A methionine on a helix marks this binding site, where side chains from all three CDR loops of a nanobody meet. The target is a PH domain-containing protein from Nitrobacteraceae, or possibly one domain of it.

Target sequence: MSWDKPFREPIELPDGNTLVSLRDAGAYITQLSPSEHDAKEWQTAMHCLIEAADYGGPVSFARLGVAQALHRHQEKVFDPTRKRSRWRKPGLS

Starting nanobody: QLQLVESGGGLVQAGGSMRLSCAASRNIRRYWMGWHRQAPGKQRELVAKIFREFTAYADSVKGRFTISRDNTKNTVYLQMNSLKVEDTAVYYCAARRLGSSDYYWGQGTQVTVSS

Predicted complex (target, then binder):
Amino acid sequence: MSWDKPFREPIELPDGNTLVSLRDAGAYITQLSPSEHDAKEWQTAMHCLIEAADYGGPVSFARLGVAQALHRHQEKVFDPTRKRSRWRKPGLS
Amino acid sequence: QLQLVESGGGLVQAGGSMRLSCAASRNIRRYWMGWHRQAPGKQRELVAKIFREFTAYADSVKGRFTISRDNTKNTVYLQMNSLKVEDTAVYYCAARRLGSSDYYWGQGTQVTVSS
Repeated sequence: MSWDKPFREPIELPDGNTLVSLRDAGAYITQLSPSEHDAKEWQTAMHCLIEAADYGGPVSFARLGVAQALHRHQEKVFDPTRKRSRWRKPGLS
Repeated sequence: QLQLVESGGGLVQAGGSMRLSCAASRNIRRYWMGWHRQAPGKQRELVAKIFREFTAYADSVKGRFTISRDNTKNTVYLQMNSLKVEDTAVYYCAARRLGSSDYYWGQGTQVTVSS
């Protein structure tokens, strides 16, 4: 019942599907591969979902936690030896 | 420390059913609970996991196995239907607290499916 609370705005997944409710997000996290699911961002997201669903915590914190976990491999994870050098072509030698 | 005790294993004919139980020594509300199995000569593999009302299954058991839990008894169940010889393995209950990387394991229970 409390897991049926909707996010203020649906969360868009990379494949174009959306997460509308706390339940949708909990189910999504549960389906992740073990290595992804164990990442601290996803564990934090689940914690925030539980707080919102069970303990009256802010749904907005849960939304933020899920959104940050979805983007955990993007700009905040820099590897200058890989991504930037691909732009200049393999002939960087 | 969280202690896990499995029960319910044994011998069953192919096509049959069996239910495994995993009793936890404390409240499991904040734990990912799961069942893993290890067949002879193979790596241990995740079979099913549950957190709150959320469940996930390995493709090899979808539609045949159901994981569930009873929070008042701190117990997790694995209902195994339409059993196949390939399901023969030692089944282990596993738990991991949310926010931790540490796993707790039971001693395992043997499930043998005869043709």

All structures and binding changes here are computed predictions, not laboratory measurements. Numbering runs sequentially along each chain, without an antibody scheme, and residues belong to the binder unless labelled as the target's. Each round is compared with the parent, the best design so far.

## Round 1: W32Y, E53D, S100V

W32 in CDR1 lies against target T30, H37 and M46, hydrogen bonding to the histidine. E53 in CDR2 touches target W3 and pairs with target R23, while S100 in CDR3 grazes target Q43.

Against the parent, this variant is predicted to bind more weakly. It cannot be placed reliably on the target, and no single substitution can be blamed.

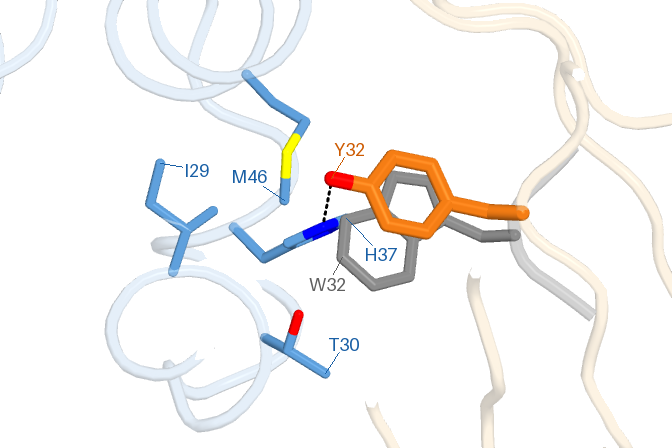
W32Y, with the old side chain gray, the new one orange, and target I29, T30, H37 and M46 blue. Only one of the repeated predictions is pictured each time, with dashes for its possible hydrogen bonds; a bond that most other predictions lack is treated as absent in the text.

## Round 2: R30Y, W32Y, R96T

The W32 substitution returns with different partners. R30 in CDR1 brushes target H47, E51 and Y55, and R96 in CDR3 makes a hydrogen bond to target H37 and a salt bridge to target D38.

With these substitutions, computed binding comes out weaker than the parent's. No dependable pose emerges, so contacts cannot explain the loss.

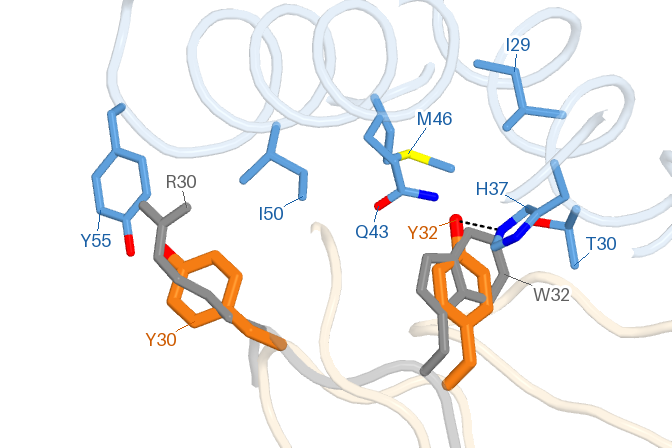
W32Y and R30Y beside target I29, T30, H37, Q43, M46, I50 and Y55.

## Round 3: F54Q

The ring of F54 in CDR2 covers target W3, R23, G26, A27 and T30.

F54Q registers as a large predicted regression, with no reliable pose. Glycine and alanine leave a shallow hollow on a helix, which a flat nonpolar ring probably fills much better than a flexible amide.

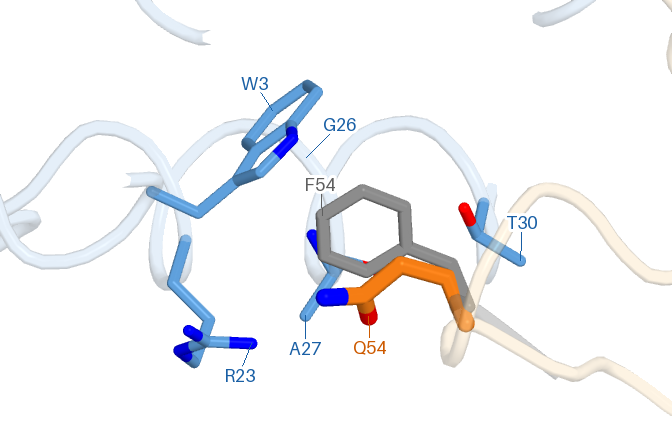
F54Q with target W3, R23, G26, A27 and T30.

## Round 4: R97E

This substitution reverses a charge in CDR3, where R97 has no lasting contact with the target.

Set against the parent, R97E is predicted to bind tighter, and it is carried forward. The glutamate makes no lasting contact either, so any effect is presumably indirect, perhaps through loop shape or overall charge.

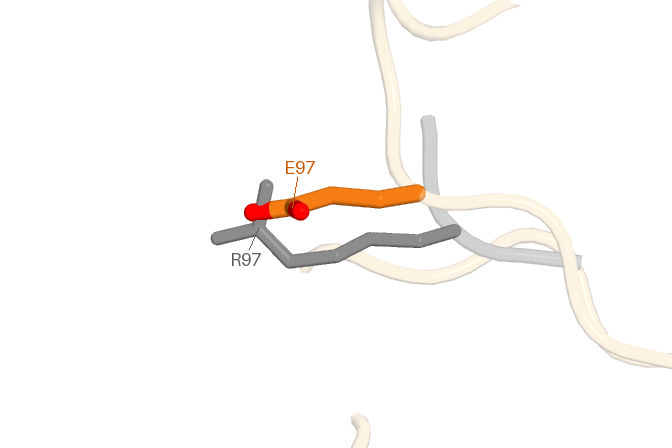
R97E, with no target residue near enough to draw.

## Round 5: K49D

K49 in CDR2 rests on target T30 and hydrogen bonds to the backbone of target T30 and L32.

With K49D, modelled binding comes out far weaker, and the pose is uncertain. Lysine can donate hydrogen bonds to backbone carbonyls, whereas a short, negative aspartate likely offers neither the reach nor the chemistry.

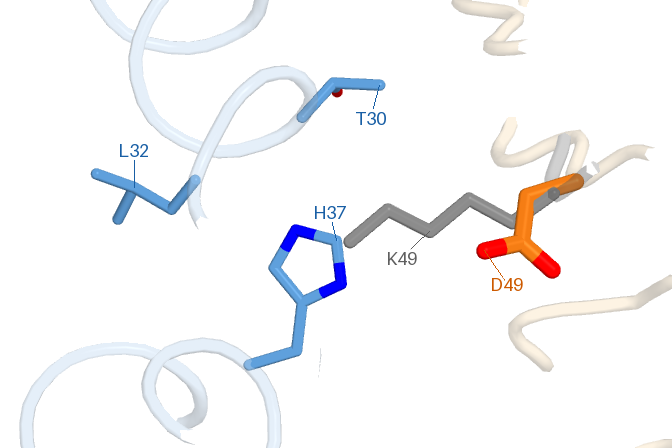
K49D near target T30, L32 and H37.

## Round 6: F51R, R52F, F54R

Rings and charges trade places in CDR2. F51 sits on target M46 and I50, R52 pairs with target D54, and F54 covers the hollow at target G26 and A27.

The prediction is a large step back from the parent. No trustworthy pose results. Putting charges on nonpolar patches while removing a salt bridge is plausibly costly, though the effects cannot be separated.

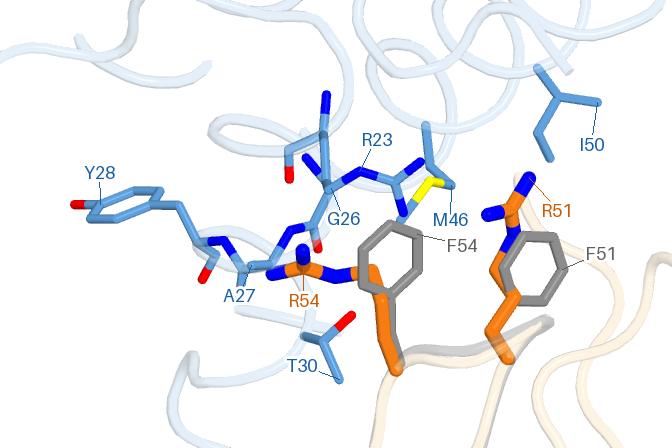
F54R and F51R, laid onto the parent's pose, with target R23, G26, A27, Y28, T30, M46 and I50.

## Round 7: F51D

Now F51 changes alone, exchanging its ring on target M46 and I50 for a small acid.

Compared with the parent, F51D is expected to bind more weakly. Aspartate only skims those residues, and although F54 picks up target M46, a salt bridge from R29 to target D54 disappears. The patch probably prefers a nonpolar cover.

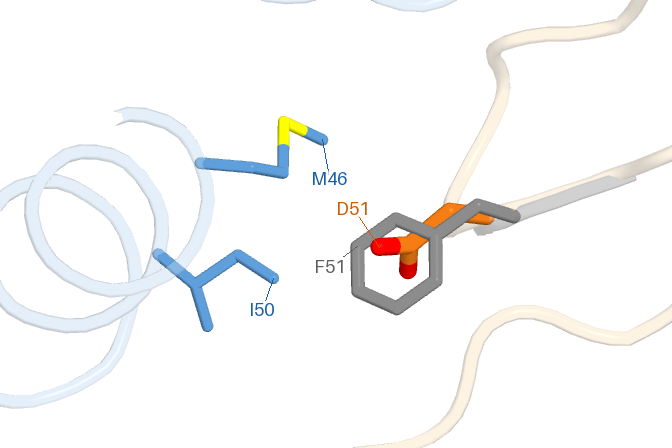
F51D beside target M46 and I50.

## Round 8: F51I

The same ring on target M46 and I50 gives way to a branched aliphatic side chain.

With F51I, predicted binding comes out stronger, and this variant becomes the parent. Isoleucine keeps both contacts, perhaps with a better fit, and R30 settles against target Y55. The bridge from R29 to target D54 is lost here too, so that loss alone is unlikely to explain F51D.

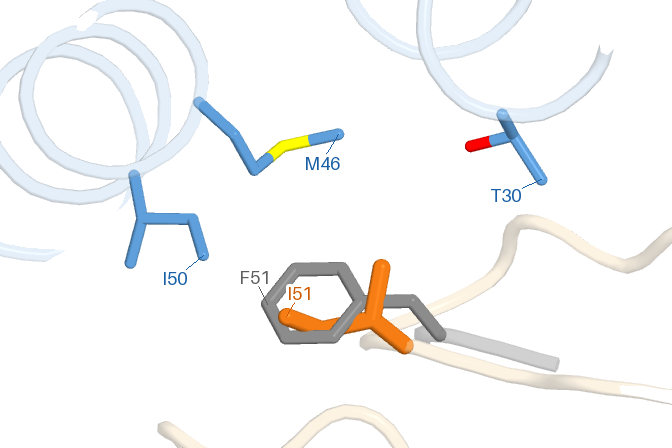
F51I beside target T30, M46 and I50.

## Round 9: R29S

R29 in CDR1 now only brushes target Y55.

R29S counts as a predicted improvement and is kept. Serine touches that tyrosine just as lightly, so the contacts do not explain the gain. Shedding a flexible, unpaired charge may help.

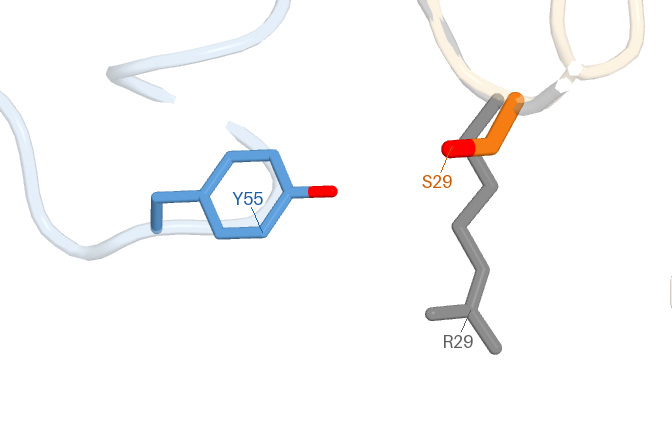
R29S next to target Y55.

## Round 10: R30K, R96Y, G99N

In this parent, R30 pairs with target E51 and leans on target Y55. R96 lies against target D38 and Q43, holding the aspartate by a salt bridge and a backbone hydrogen bond. G99 in CDR3 grazes target Q43.

Next to the parent, the variant is modelled as the weaker binder. K30 preserves the arginine's contacts and N99 skims target H47, but Y96 finds no stable partner. Position 96 is the likeliest culprit, though this round does not isolate it.

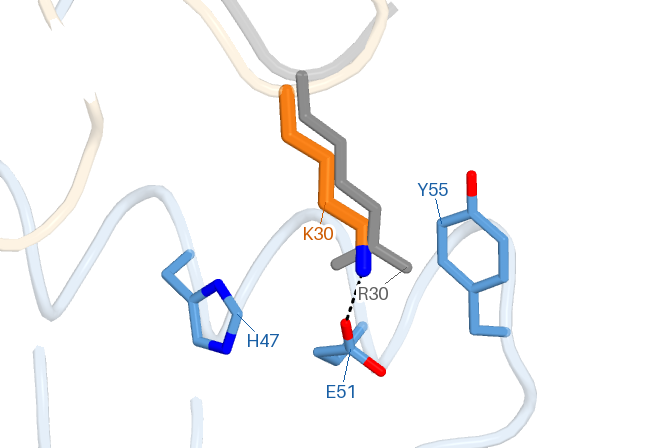
R30K with target H47, E51 and Y55.

## Round 11: K49S, I51F, Y103H

K49 bonds to the backbone of target T30, I51 covers target M46 and I50, and Y103 in CDR3 hydrogen bonds to target D38.

With all three replaced, computed binding is far weaker. The variant has no settled pose. It undoes the favorable F51I and shortens the residue that reaches the target backbone, but each substitution's share is unknown.

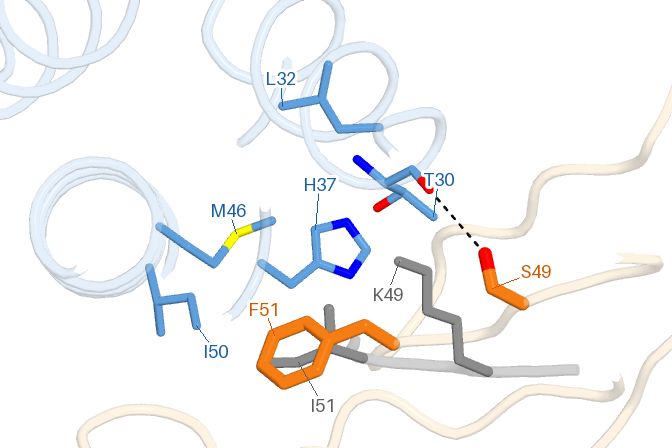
I51F and K49S among target T30, L32, H37, M46 and I50.

## Round 12: F54V

A smaller nonpolar residue replaces F54, whose ring spans target W3, R23, G26, A27 and T30.

F54V marks a large computed regression. Valine retains target R23, G26 and A27 but misses the others. T55 also loses its backbone hydrogen bond to target Q31, and new packing by R52, E53 and A56 does not compensate. The hollow seems to need breadth as well as nonpolar character.

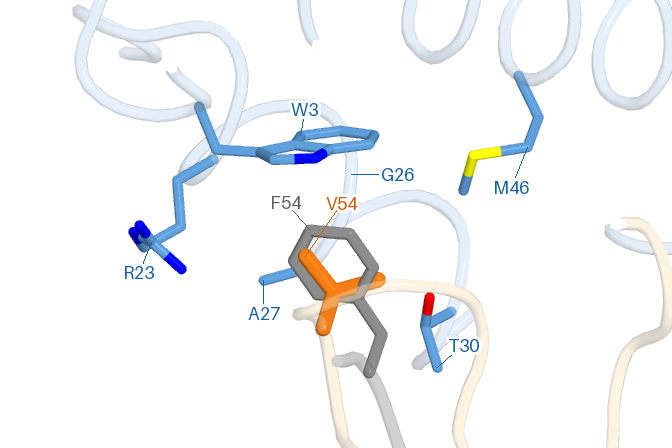
F54V with target W3, R23, G26, A27, T30 and M46.

## Round 13: R96Y

R96, which lies against target D38 and Q43 and forms a salt bridge with the former, now changes alone.

Against the parent, R96Y is predicted to bind far more weakly. Tyrosine keeps the packing and the hydrogen bond to the backbone of target D38, but loses the salt bridge. In this parent, the charge pair appears to be what matters.

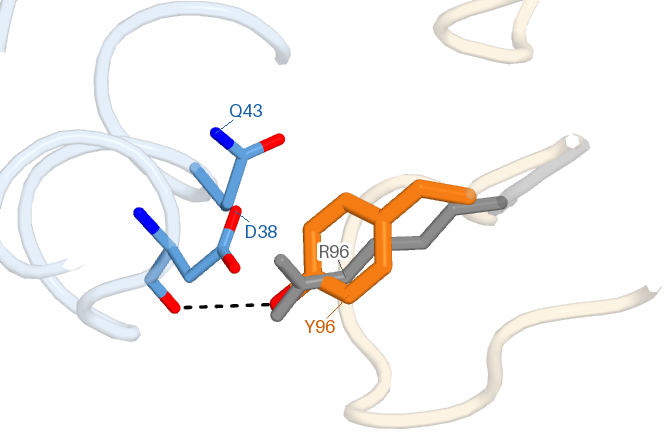
R96Y beside target D38 and Q43.

## Round 14: K49N

A neutral amide replaces K49, which rests on target T30 and bonds to its backbone.

With K49N, expected binding falls below the parent's. Asparagine loses both interactions and merely grazes target H37, though E53 gains contact with target W3. Since asparagine can also donate hydrogen bonds, lysine's advantage probably lies in its length or charge.

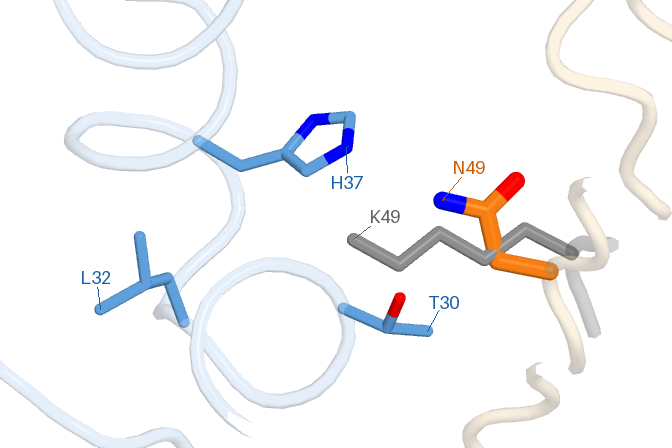
K49N near target T30, L32 and H37.

## Round 15: L98E

L98 in CDR3 nestles against target M46 and H47.

L98E amounts to a large predicted setback. Glutamate shifts to target I50, I51 leaves that residue, and W32 loses its packing on target T30 and its hydrogen bond to target Q43. Despite new contacts elsewhere, a charge beside the methionine seems to unsettle the nonpolar center.

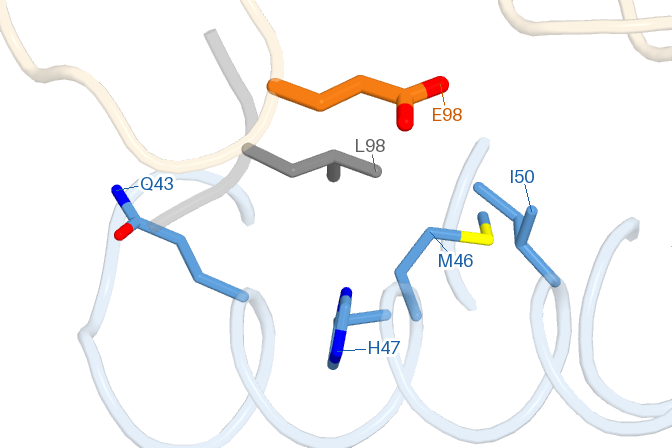
L98E with target Q43, M46, H47 and I50.

## Round 16: R52L

R52 runs along target I50 and D54, forming a salt bridge with the aspartate.

Relative to the parent, R52L is computed to bind more weakly. Leucine touches target W3 and I50 but cannot pair with the acid, and I51 slips off target M46 and I50. These losses apparently outweigh new contacts made by R30, W32 and K49.

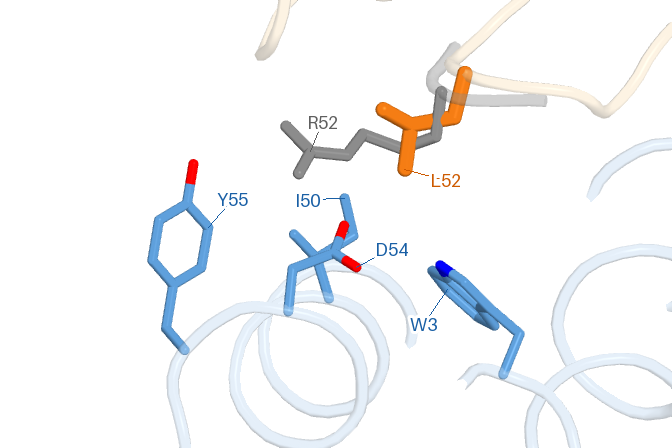
R52L among target W3, I50, D54 and Y55.

## Round 17: W32Y

This time W32Y comes alone. The parent's tryptophan lies across target T30, H37, Q43 and M46, hydrogen bonding to the glutamine.

With W32Y, predicted binding comes out far weaker. Tyrosine keeps most of the packing but loses target T30 and the hydrogen bond, suggesting that the larger indole spans this surface better. The same substitution may have contributed in rounds 1 and 2.

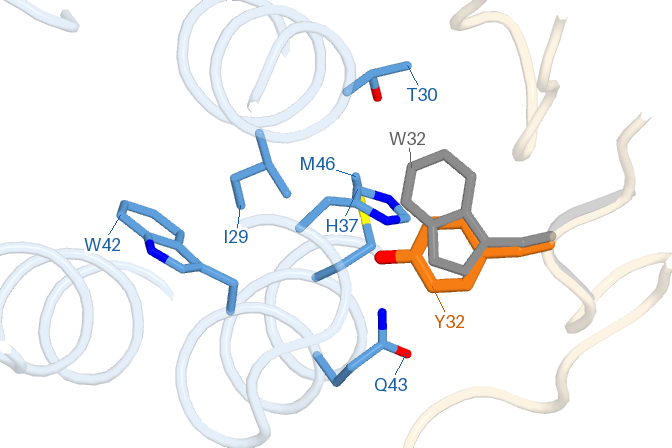
W32Y with target I29, T30, H37, W42, Q43 and M46.

## Round 18: R30Y, R96T, G99L

R30 pairs with target E51 and touches target Y55, R96 holds target D38 and Q43, and G99 scarcely reaches that glutamine.

Together the substitutions register as a predicted improvement, and all are kept. Y30 lies against target H47, I50 and Y55 and hydrogen bonds to target E51. L99 covers target Q43, T44 and H47, while T96 has no stable contact. S29 gains a hydrogen bond to target Y55, E53 meets target W3, and L98 reaches target Q43.

The added packing plausibly outweighs the lost salt bridges. R30Y and R96T also appeared in the unfavorable round 2, with W32Y and an earlier parent, so a group's outcome is no verdict on each member.

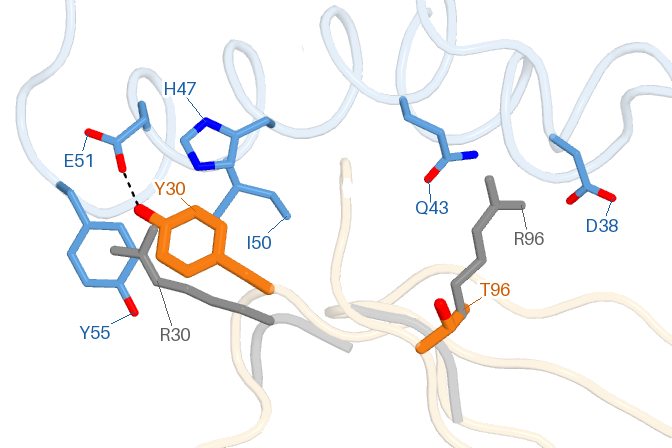
R30Y and R96T with target D38, Q43, H47, I50, E51 and Y55.

## Round 19: F54T

In the new parent, F54 still covers target W3, R23, G26, A27 and T30.

Against that parent, F54T is predicted to bind far more weakly, and it cannot be positioned with confidence. Threonine is about valine's size and more polar, so it probably leaves the hollow poorly filled.

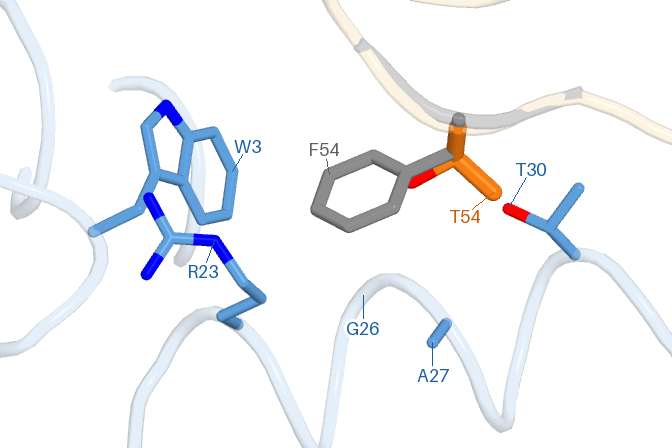
F54T, laid onto the parent's pose, with target W3, R23, G26, A27 and T30.

## What the target wants

The best design comes from round 18 and carries R29S, R30Y, F51I, R96T, R97E and G99L. Its interface is modelled with confidence, and its predicted binding is far better than the starting nanobody's.

Final sequence: QLQLVESGGGLVQAGGSMRLSCAASRNISYYWMGWHRQAPGKQRELVAKIIREFTAYADSVKGRFTISRDNTKNTVYLQMNSLKVEDTAVYYCAATELLSSDYYWGQGTQVTVSS

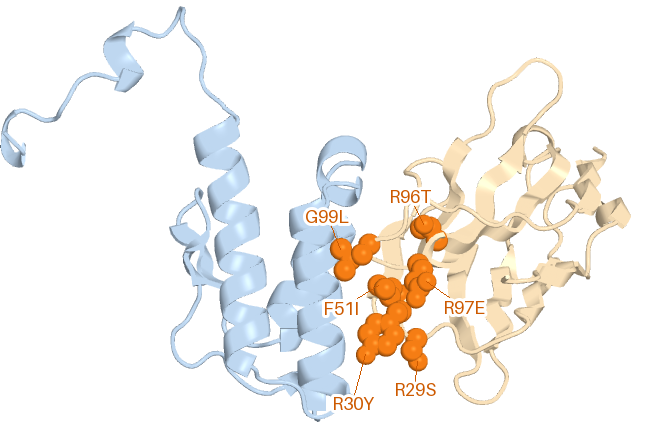
The final complex, with the target pale blue, the binder pale orange, and side chains that differ from the start as orange spheres.

The predictions favor two broad aromatic anchors: F54 over the hollow at target G26 and A27, and W32 across target T30, H37 and M46. Around that methionine they favor aliphatic side chains, I51 and L98. Long charged residues suit the polar partners, with K49 reaching the backbone of target T30 and R52 pairing with target D54. E53 pairs with target R23, though its value is never isolated.

Toward target H47 and Y55, the predictions favor a small S29 and the packing of Y30 and L99, the latter two supported only as a set with T96. E97 is favored without a direct contact.

The changes to avoid, by these predictions, are smaller residues at binder positions 32 and 54, acids at 51 or 98, a short side chain at 49, and loss of the charge at 52. Giving up the salt bridge at binder position 96 also looks costly unless new packing elsewhere makes up for it.